# Interface review of a minibinder against an Acinetobacter carrier domain-containing protein

Target, a carrier domain-containing protein from Acinetobacter (possibly a single domain of it): MSHTALTLDGLRQTIANQLGIDASEIQNDDNLFMLGLDSVSLMTLVGQWREQGISVEFQDLVEEPTLEDWQLRLKLSPV

Starting binder, 73 residues: MSAYEAMLARKKKLLKENFGDNDAEGLRFFSDFKAEAEALLARAEADGSVSKRKIQNIKSFLSYIDDAINLLQ

Here is the predicted structure of the unmutated complex.
């Protein structure tokens, strides 16, 4: 269904937009919470992903808040 | 404006975009969210295989939830 989910670069850009920084400032293994990605930002992202048909739970994202982990979780199932 | 104040302004903007002027809906959302995150933390702490770093990530996220609740009160 939805193939707009996600390249790693697309996810990086989306998160950079939420943080108000340049995408080049985000490394794949950076802790996104330490960069300032907070619960309100994550709520907004998860809502946008769910509108695209990507089913993910907050619980799956918060233990390892990195682009590389989230890429794997977001690619697993567009359900 | 400091980096902290810019971050707060961005957070308030996102809350308004998601909930408008309906602070009660936002509070209900983040209260439920807090309960879910607390359950996750309890499970992670009980599981001896979850690293201290991952537990700290969950705790940091809980702190952000409390911040969101405080902004909506």
């Amino acid at each position: 269904m939805s193939h707009t989910a996600l390249t790693l670069d697309g996810l990086r850009q989306t998160i950079a937009n939420q943080l108000g920084i340049d995408a080049s400032e985000i490394q794949n293994d950076d802790n996104l919470f330490m960069l300032g990605l907070d619960s309100v930002s994550l709520m907004t992202l998860v809502g946008q992903w769910r509108e695209q048909g990507i089913s993910v739970e907050f619980q799956d994202l918060v233990e390892e808040p990195t682009l590389e982990d989230w890429q794997l979780r977001l690619k697993l199932s567009p359900v | 404006m400091s980096a902290y104040e810019a971050m707060l302004a961005r957070k308030k903007k996102l809350l308004k975009e998601n909930f408008g002027d309906n602070d009660a809906e936002g509070l209900r959302f983040f209260s439920d969210f807090k309960a879910e995150a607390e359950a996750l933390l309890a499970r992670a702490e009980a599981d001896g295989s979850v690293s201290k770093r991952k537990i700290q990530n969950i705790k940091s996220f809980l702190s952000y939830i409390d911040d969101a609740i405080n902004l909506l009160q």

The site centred on a target helix bearing Ser39, Val40 and Met43, with Asp38 just before it. Binder helix 1 lay across Asp38 and Val40, while helix 2 reached from Met43 to Phe58 and Gln59. Helix 3 covered the target's Phe33 and its loop from Glu63 to Pro65.

Binding was never measured, and every structure and outcome here is a computed prediction. Each mutant was compared with the template, meaning the best design up to that point.

## The Gln59 edge and the Asp38–Val40 patch

L40S replaced a leucine in binder helix 2 that rested against target Gln59. The mutant was predicted to be less able to bind the target, and the template stood. No reliable bound arrangement emerged, but serine was probably too short and polar to cover the glutamine side chain as leucine had.

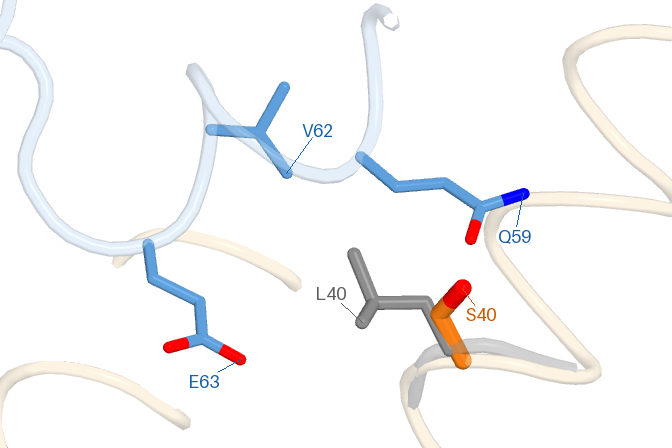
L40S is overlaid on the template's pose near target Gln59, Val62 and Glu63, with the old side chain gray, the new one orange and target residues blue. The close-ups each come from a single predicted structure, whose polar contacts are dashed; the text counts only contacts that most of the models share.

L40F exchanged the same leucine, beside target Gln59, for an aromatic ring. The binder lost a great deal of predicted affinity and could not be placed with confidence. Taken with the serine result, this suggested that the position needed leucine's size and shape as well as its nonpolar character.

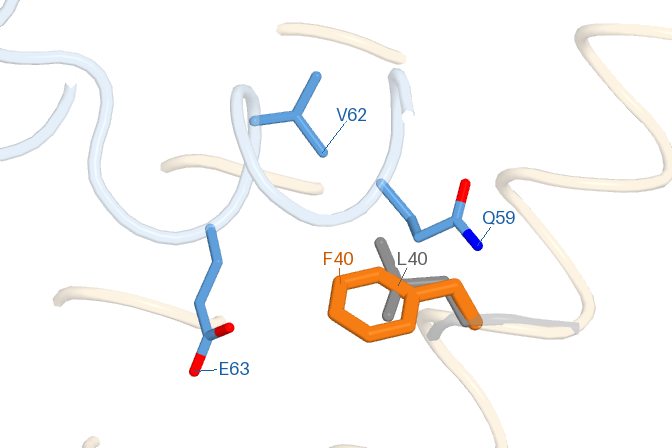
L40F is shown with target Gln59, Val62 and Glu63.

K11M changed a helix 1 lysine that lay against target Asp38 and Val40 and formed a salt bridge with the aspartate. Computed binding was much higher, and this mutant became the template. Met11 still touched both residues, while binder Met7 gained contact with target Asp38 and binder Tyr64 with target Leu37. Partly burying a charge beside a valine may have cost more than the salt bridge returned; methionine offers similar reach without that cost.

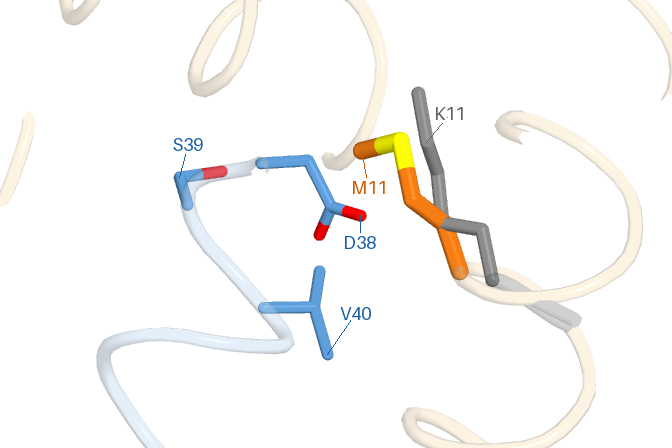
K11M is shown with target Asp38, Ser39 and Val40.

## The loops at Asn31 and Glu63, and the Val40 helix

N57Y altered a helix 3 asparagine that hydrogen-bonded to target Asn31 and the Glu63 backbone, and sat against Glu63 and Pro65. The substitution was expected to leave the binder far less able to bind, and was dropped. Tyrosine touched target Asn31 and Pro65 without the hydrogen bonds, and binder Ile58 lost contact with target Glu63. The ring apparently could not reproduce the close polar fit of a small amide.

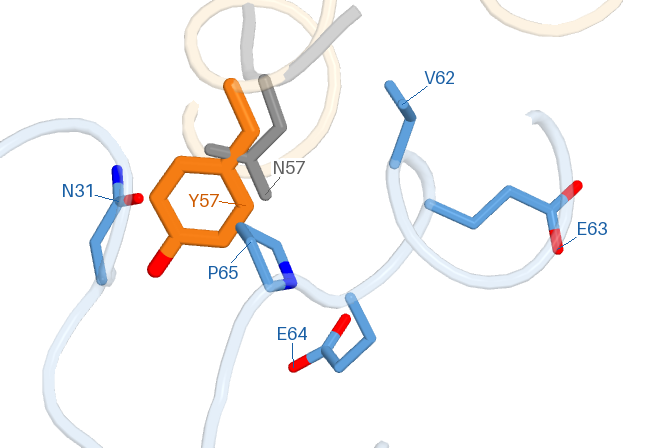
N57Y is shown with target Asn31 and the stretch from Val62 to Pro65.

R53Y replaced the helix 3 arginine that formed a salt bridge with target Glu64. The mutant kept about the same predicted affinity, so the template retained arginine. Tyrosine hydrogen-bonded to target Asn31 instead. Either the new bond offset the lost one, or neither contributed much.

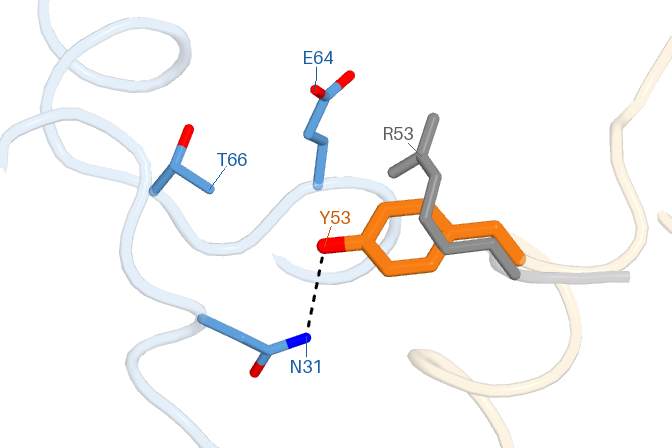
R53Y is shown with target Asn31, Glu64 and Thr66.

L14F enlarged a helix 1 leucine that nestled against target Val40 and Ser41. Modelled binding was much lower, and leucine stayed. The mutant had no dependable pose, so crowding of the target helix by the rigid ring was only a plausible explanation.

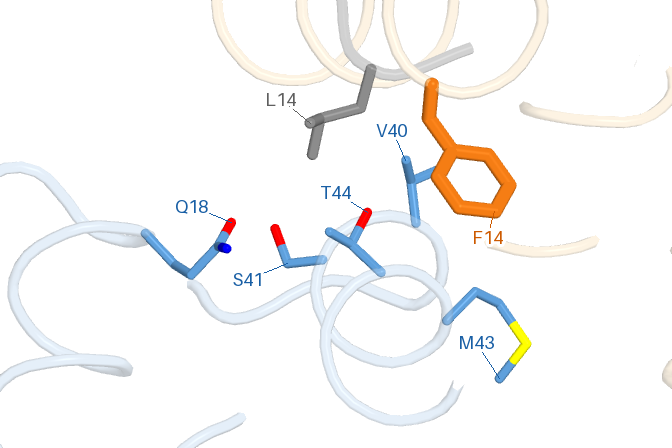
L14F is shown with target Gln18, Val40, Ser41, Met43 and Thr44.

N57F returned to the binder asparagine that bonded to target Asn31 and the Glu63 backbone. This mutant was predicted to be far less able to bind and was set aside. Its placement was uncertain, but a phenylalanine side chain cannot form those hydrogen bonds. Both aromatic substitutions thus pointed to a need for a compact polar group.

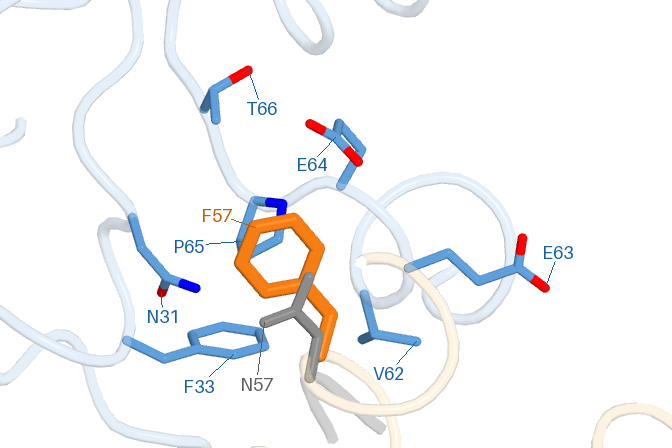
N57F is overlaid on the template's pose beside target Asn31, Phe33 and Val62 through Thr66.

## Around Val40, Leu19 and Glu63

F30D put aspartate in place of a helix 2 phenylalanine that covered target Ser39, Val40 and Met43. The binder lost much of its computed affinity, and the template was unchanged. No trustworthy complex was obtained. The substitution presumably removed a broad nonpolar contact and left a charge facing valine and methionine, which cannot replace the water a carboxylate sheds on burial.

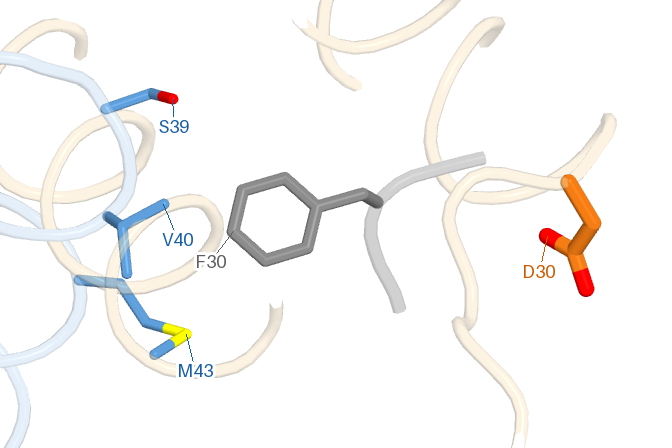
F30D is overlaid on the template's pose beside target Ser39, Val40 and Met43.

R10I changed a helix 1 arginine that leaned on target Leu19 and hydrogen-bonded to its backbone. Predicted binding was much lower, so arginine was kept. The new contacts could not be assigned reliably. Although isoleucine might seem a good partner for leucine, it probably lacked the reach, and its side chain cannot donate a hydrogen bond.

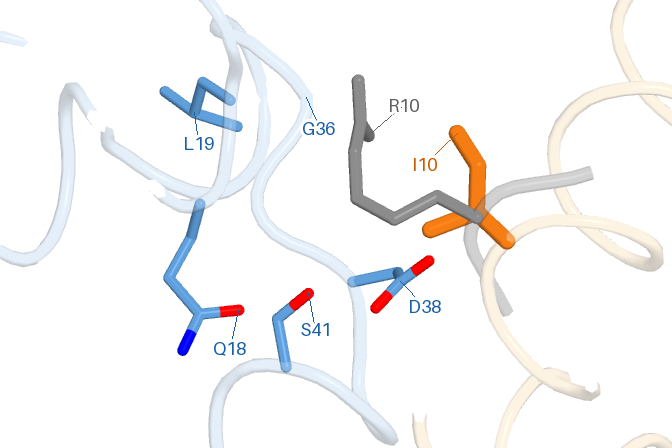
R10I is shown with target Gln18, Leu19, Gly36, Asp38 and Ser41.

M11Y swapped the binder methionine lying over target Asp38 and Val40 for tyrosine. It was expected to leave the binder much less able to bind, and methionine remained. The mutant found no convincing pose. Lack of charge alone did not appear sufficient here, and a slim, flexible chain likely mattered too.

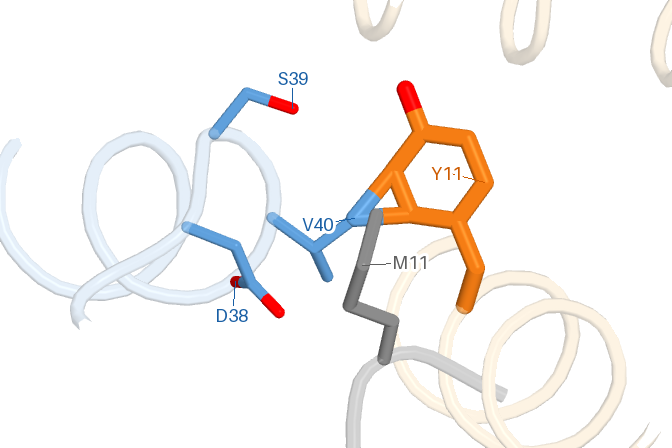
M11Y is shown with target Asp38, Ser39 and Val40.

K54E reversed the charge of a helix 3 lysine that lay alongside target Glu63. The mutant lost predicted affinity by a wide margin and was not carried forward. Its bound geometry was unresolved, but repulsion from target Glu63 and Glu64 was a reasonable inference, even though the lysine had shown no salt bridge.

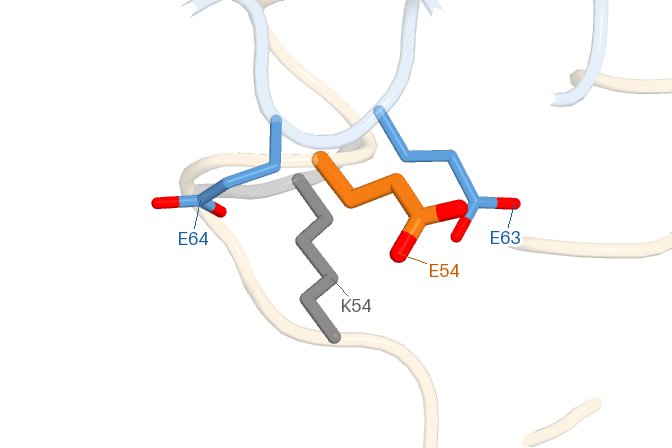
K54E is overlaid on the template's pose beside target Glu63 and Glu64.

## The target surface from Phe33 to Ser41

S60L replaced a helix 3 serine that touched target Phe33. Computed binding was higher, and the template now carried K11M+S60L. Leucine kept that contact and extended to target Met34, probably burying more nonpolar surface. Nearby, the backbone of binder Ile65 gained a hydrogen bond to target Ser39, while binder Tyr64 stopped packing against that serine.

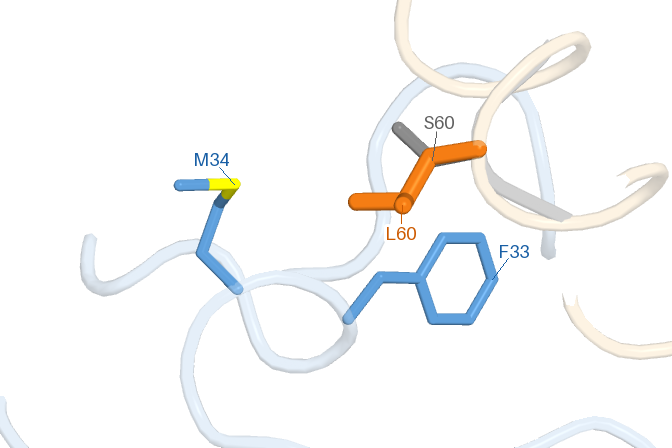
S60L is shown with target Phe33 and Met34.

M11Y was then made in this template, where binder Met11 still met target Asp38 and Val40. The mutant was predicted to be far less able to bind and was discarded. Tyrosine retained those contacts and hydrogen-bonded to target Ser39, and helices 2 and 3 picked up some packing. Along helix 1, however, Met7 parted from target Asp38, Leu14 parted from target Ser41, and Arg10 lost a hydrogen bond to the target's Gly36 backbone. The ring seemed to fit at its neighbours' expense.

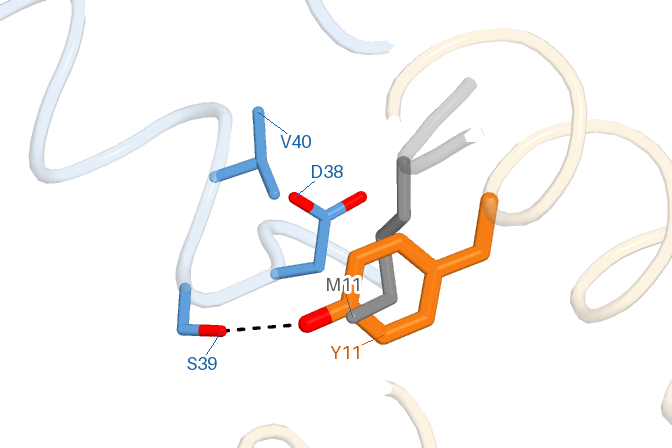
M11Y is shown in the Leu60 template with target Asp38, Ser39 and Val40.

I65S changed a helix 3 isoleucine whose link to the target was a backbone hydrogen bond to Ser39. The binder lost a large share of its modelled affinity, and isoleucine stayed. The bond persisted, so the contacts did not explain the result. Isoleucine may have supported the binder's own helical bundle.

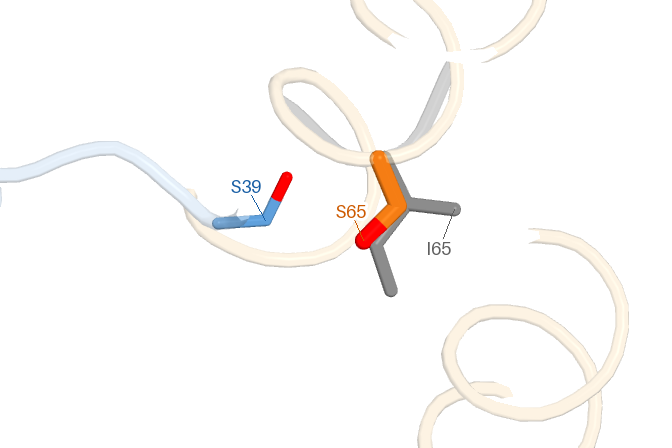
I65S is shown with target Ser39.

Y64R replaced a helix 3 tyrosine that spanned target Phe33, Leu37 and Asp38, hydrogen-bonded to the Phe33 backbone, and bonded through its own backbone to Ser39. Predicted binding was lower, and the template held. Arginine preserved only the backbone bond to Ser39. Binder Ile65 lost its bond to that serine, although binder Arg10 gained a salt bridge with target Asp38. The flat ring and hydroxyl probably suited this loop better than a flexible, charged chain.

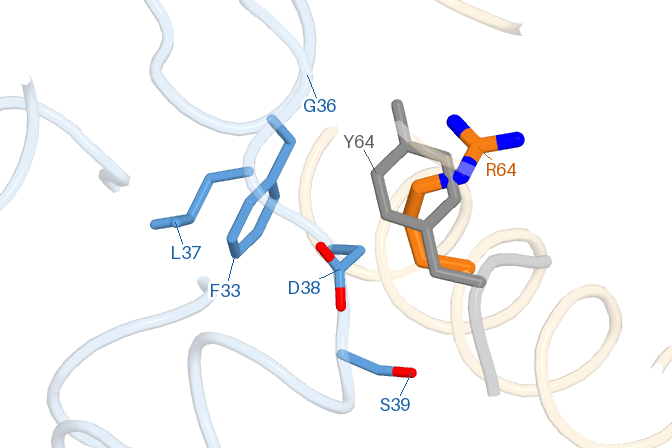
Y64R is shown with target Phe33 and Gly36 through Ser39.

L14Y revisited the binder leucine on target Val40 and Ser41. The substitution was expected to leave the binder far less able to bind, and was not adopted. Tyrosine kept Val40 but lost Ser41; binder Asn18 and Phe19 came off target Met43, and binder Met7 off target Gly36. Binder Phe33 and Phe61 gained contacts with target Met43 and Phe58, respectively. As with L14F, a ring was probably too bulky for helix 1 to sit closely.

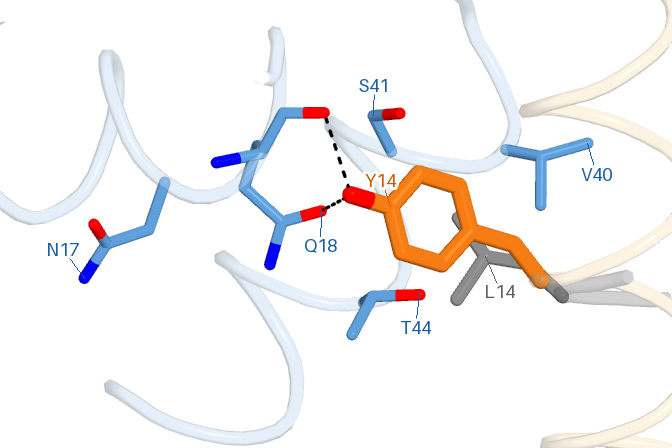
L14Y is shown with target Asn17, Gln18, Val40, Ser41 and Thr44.

## The surface around Phe58 and Val62

A37I enlarged a helix 2 alanine that had no consistent contact with the target. The mutant gained predicted affinity and became the template. Isoleucine only grazed target Phe58 and Val62. Binder Tyr64 regained its packing against target Ser39, binder Ile65 lost its bond there, and binder Glu36 came near the like-charged target Glu57. These shifts did not readily explain the gain, which may have come from filling space at the edge of the binder's core.

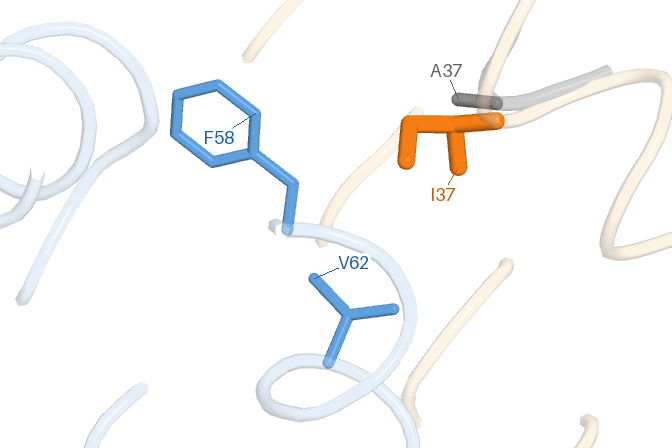
A37I is shown with target Phe58 and Val62.

F61L trimmed a helix 3 phenylalanine seated among target Phe33, Ser39, Leu42 and Val62. Computed binding was roughly steady, and the template kept phenylalanine. Leucine reached the same residues, while binder Leu40 and Ile58 closed on target Val62. Binder Ile65 recovered its bond to target Ser39, and binder Met7 left target Gly36. The pocket appeared to need nonpolar bulk without requiring a ring.

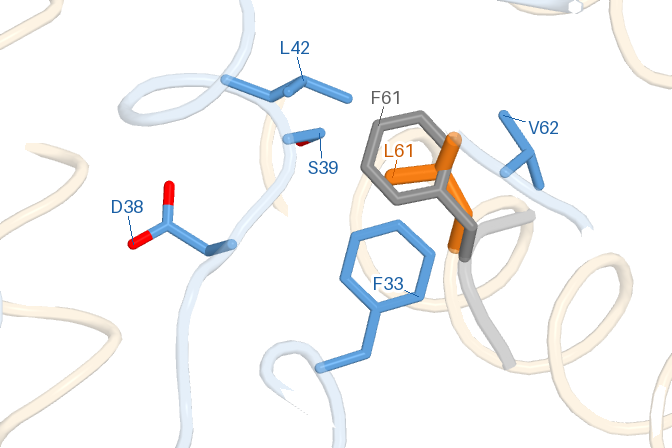
F61L is shown with target Phe33, Asp38, Ser39, Leu42 and Val62.

## The whole interface

The best design was K11M+A37I+S60L. It had a confidently modelled interface and was predicted to bind far better than the starting binder.

Final sequence: MSAYEAMLARMKKLLKENFGDNDAEGLRFFSDFKAEIEALLARAEADGSVSKRKIQNIKLFLSYIDDAINLLQ

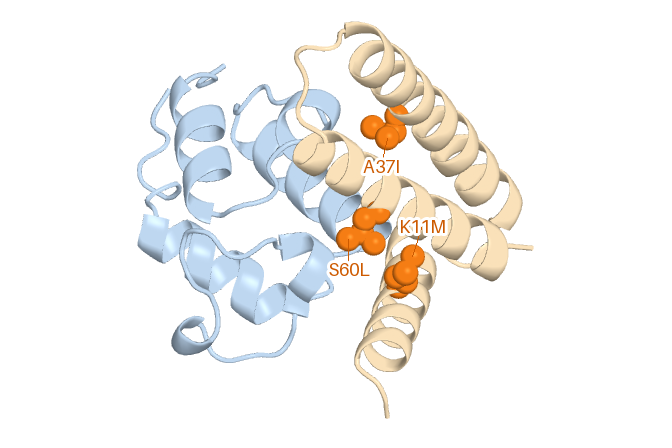
The final complex is shown with the target in pale blue, the binder in pale orange and the side chains that differ from the start as orange spheres.

Against the target's Asp38 to Met43 stretch, the predictions favored closely sized nonpolar side chains: methionine at binder position 11, leucine at 14 and phenylalanine at 30. Around target Phe33 they favored leucine at binder position 60, tyrosine at 64, and either phenylalanine or leucine at 61. Leucine at 40 suited target Gln59, and isoleucine was preferred at 37 and 65 despite little side-chain contact with the target.

Among the binder's polar positions, the predictions favored a long hydrogen-bond donor such as arginine at 10, a compact amide at 57, and lysine over glutamate at 54, whereas 53 accepted arginine or tyrosine. They argued against aromatic rings at 11, 14, 40 and 57, acidic residues at 30 and 54, serine at 40 and 65, isoleucine at 10 and arginine at 64. Overall, they favored a close fit and hydrogen bonds to the target's loops more consistently than salt bridges.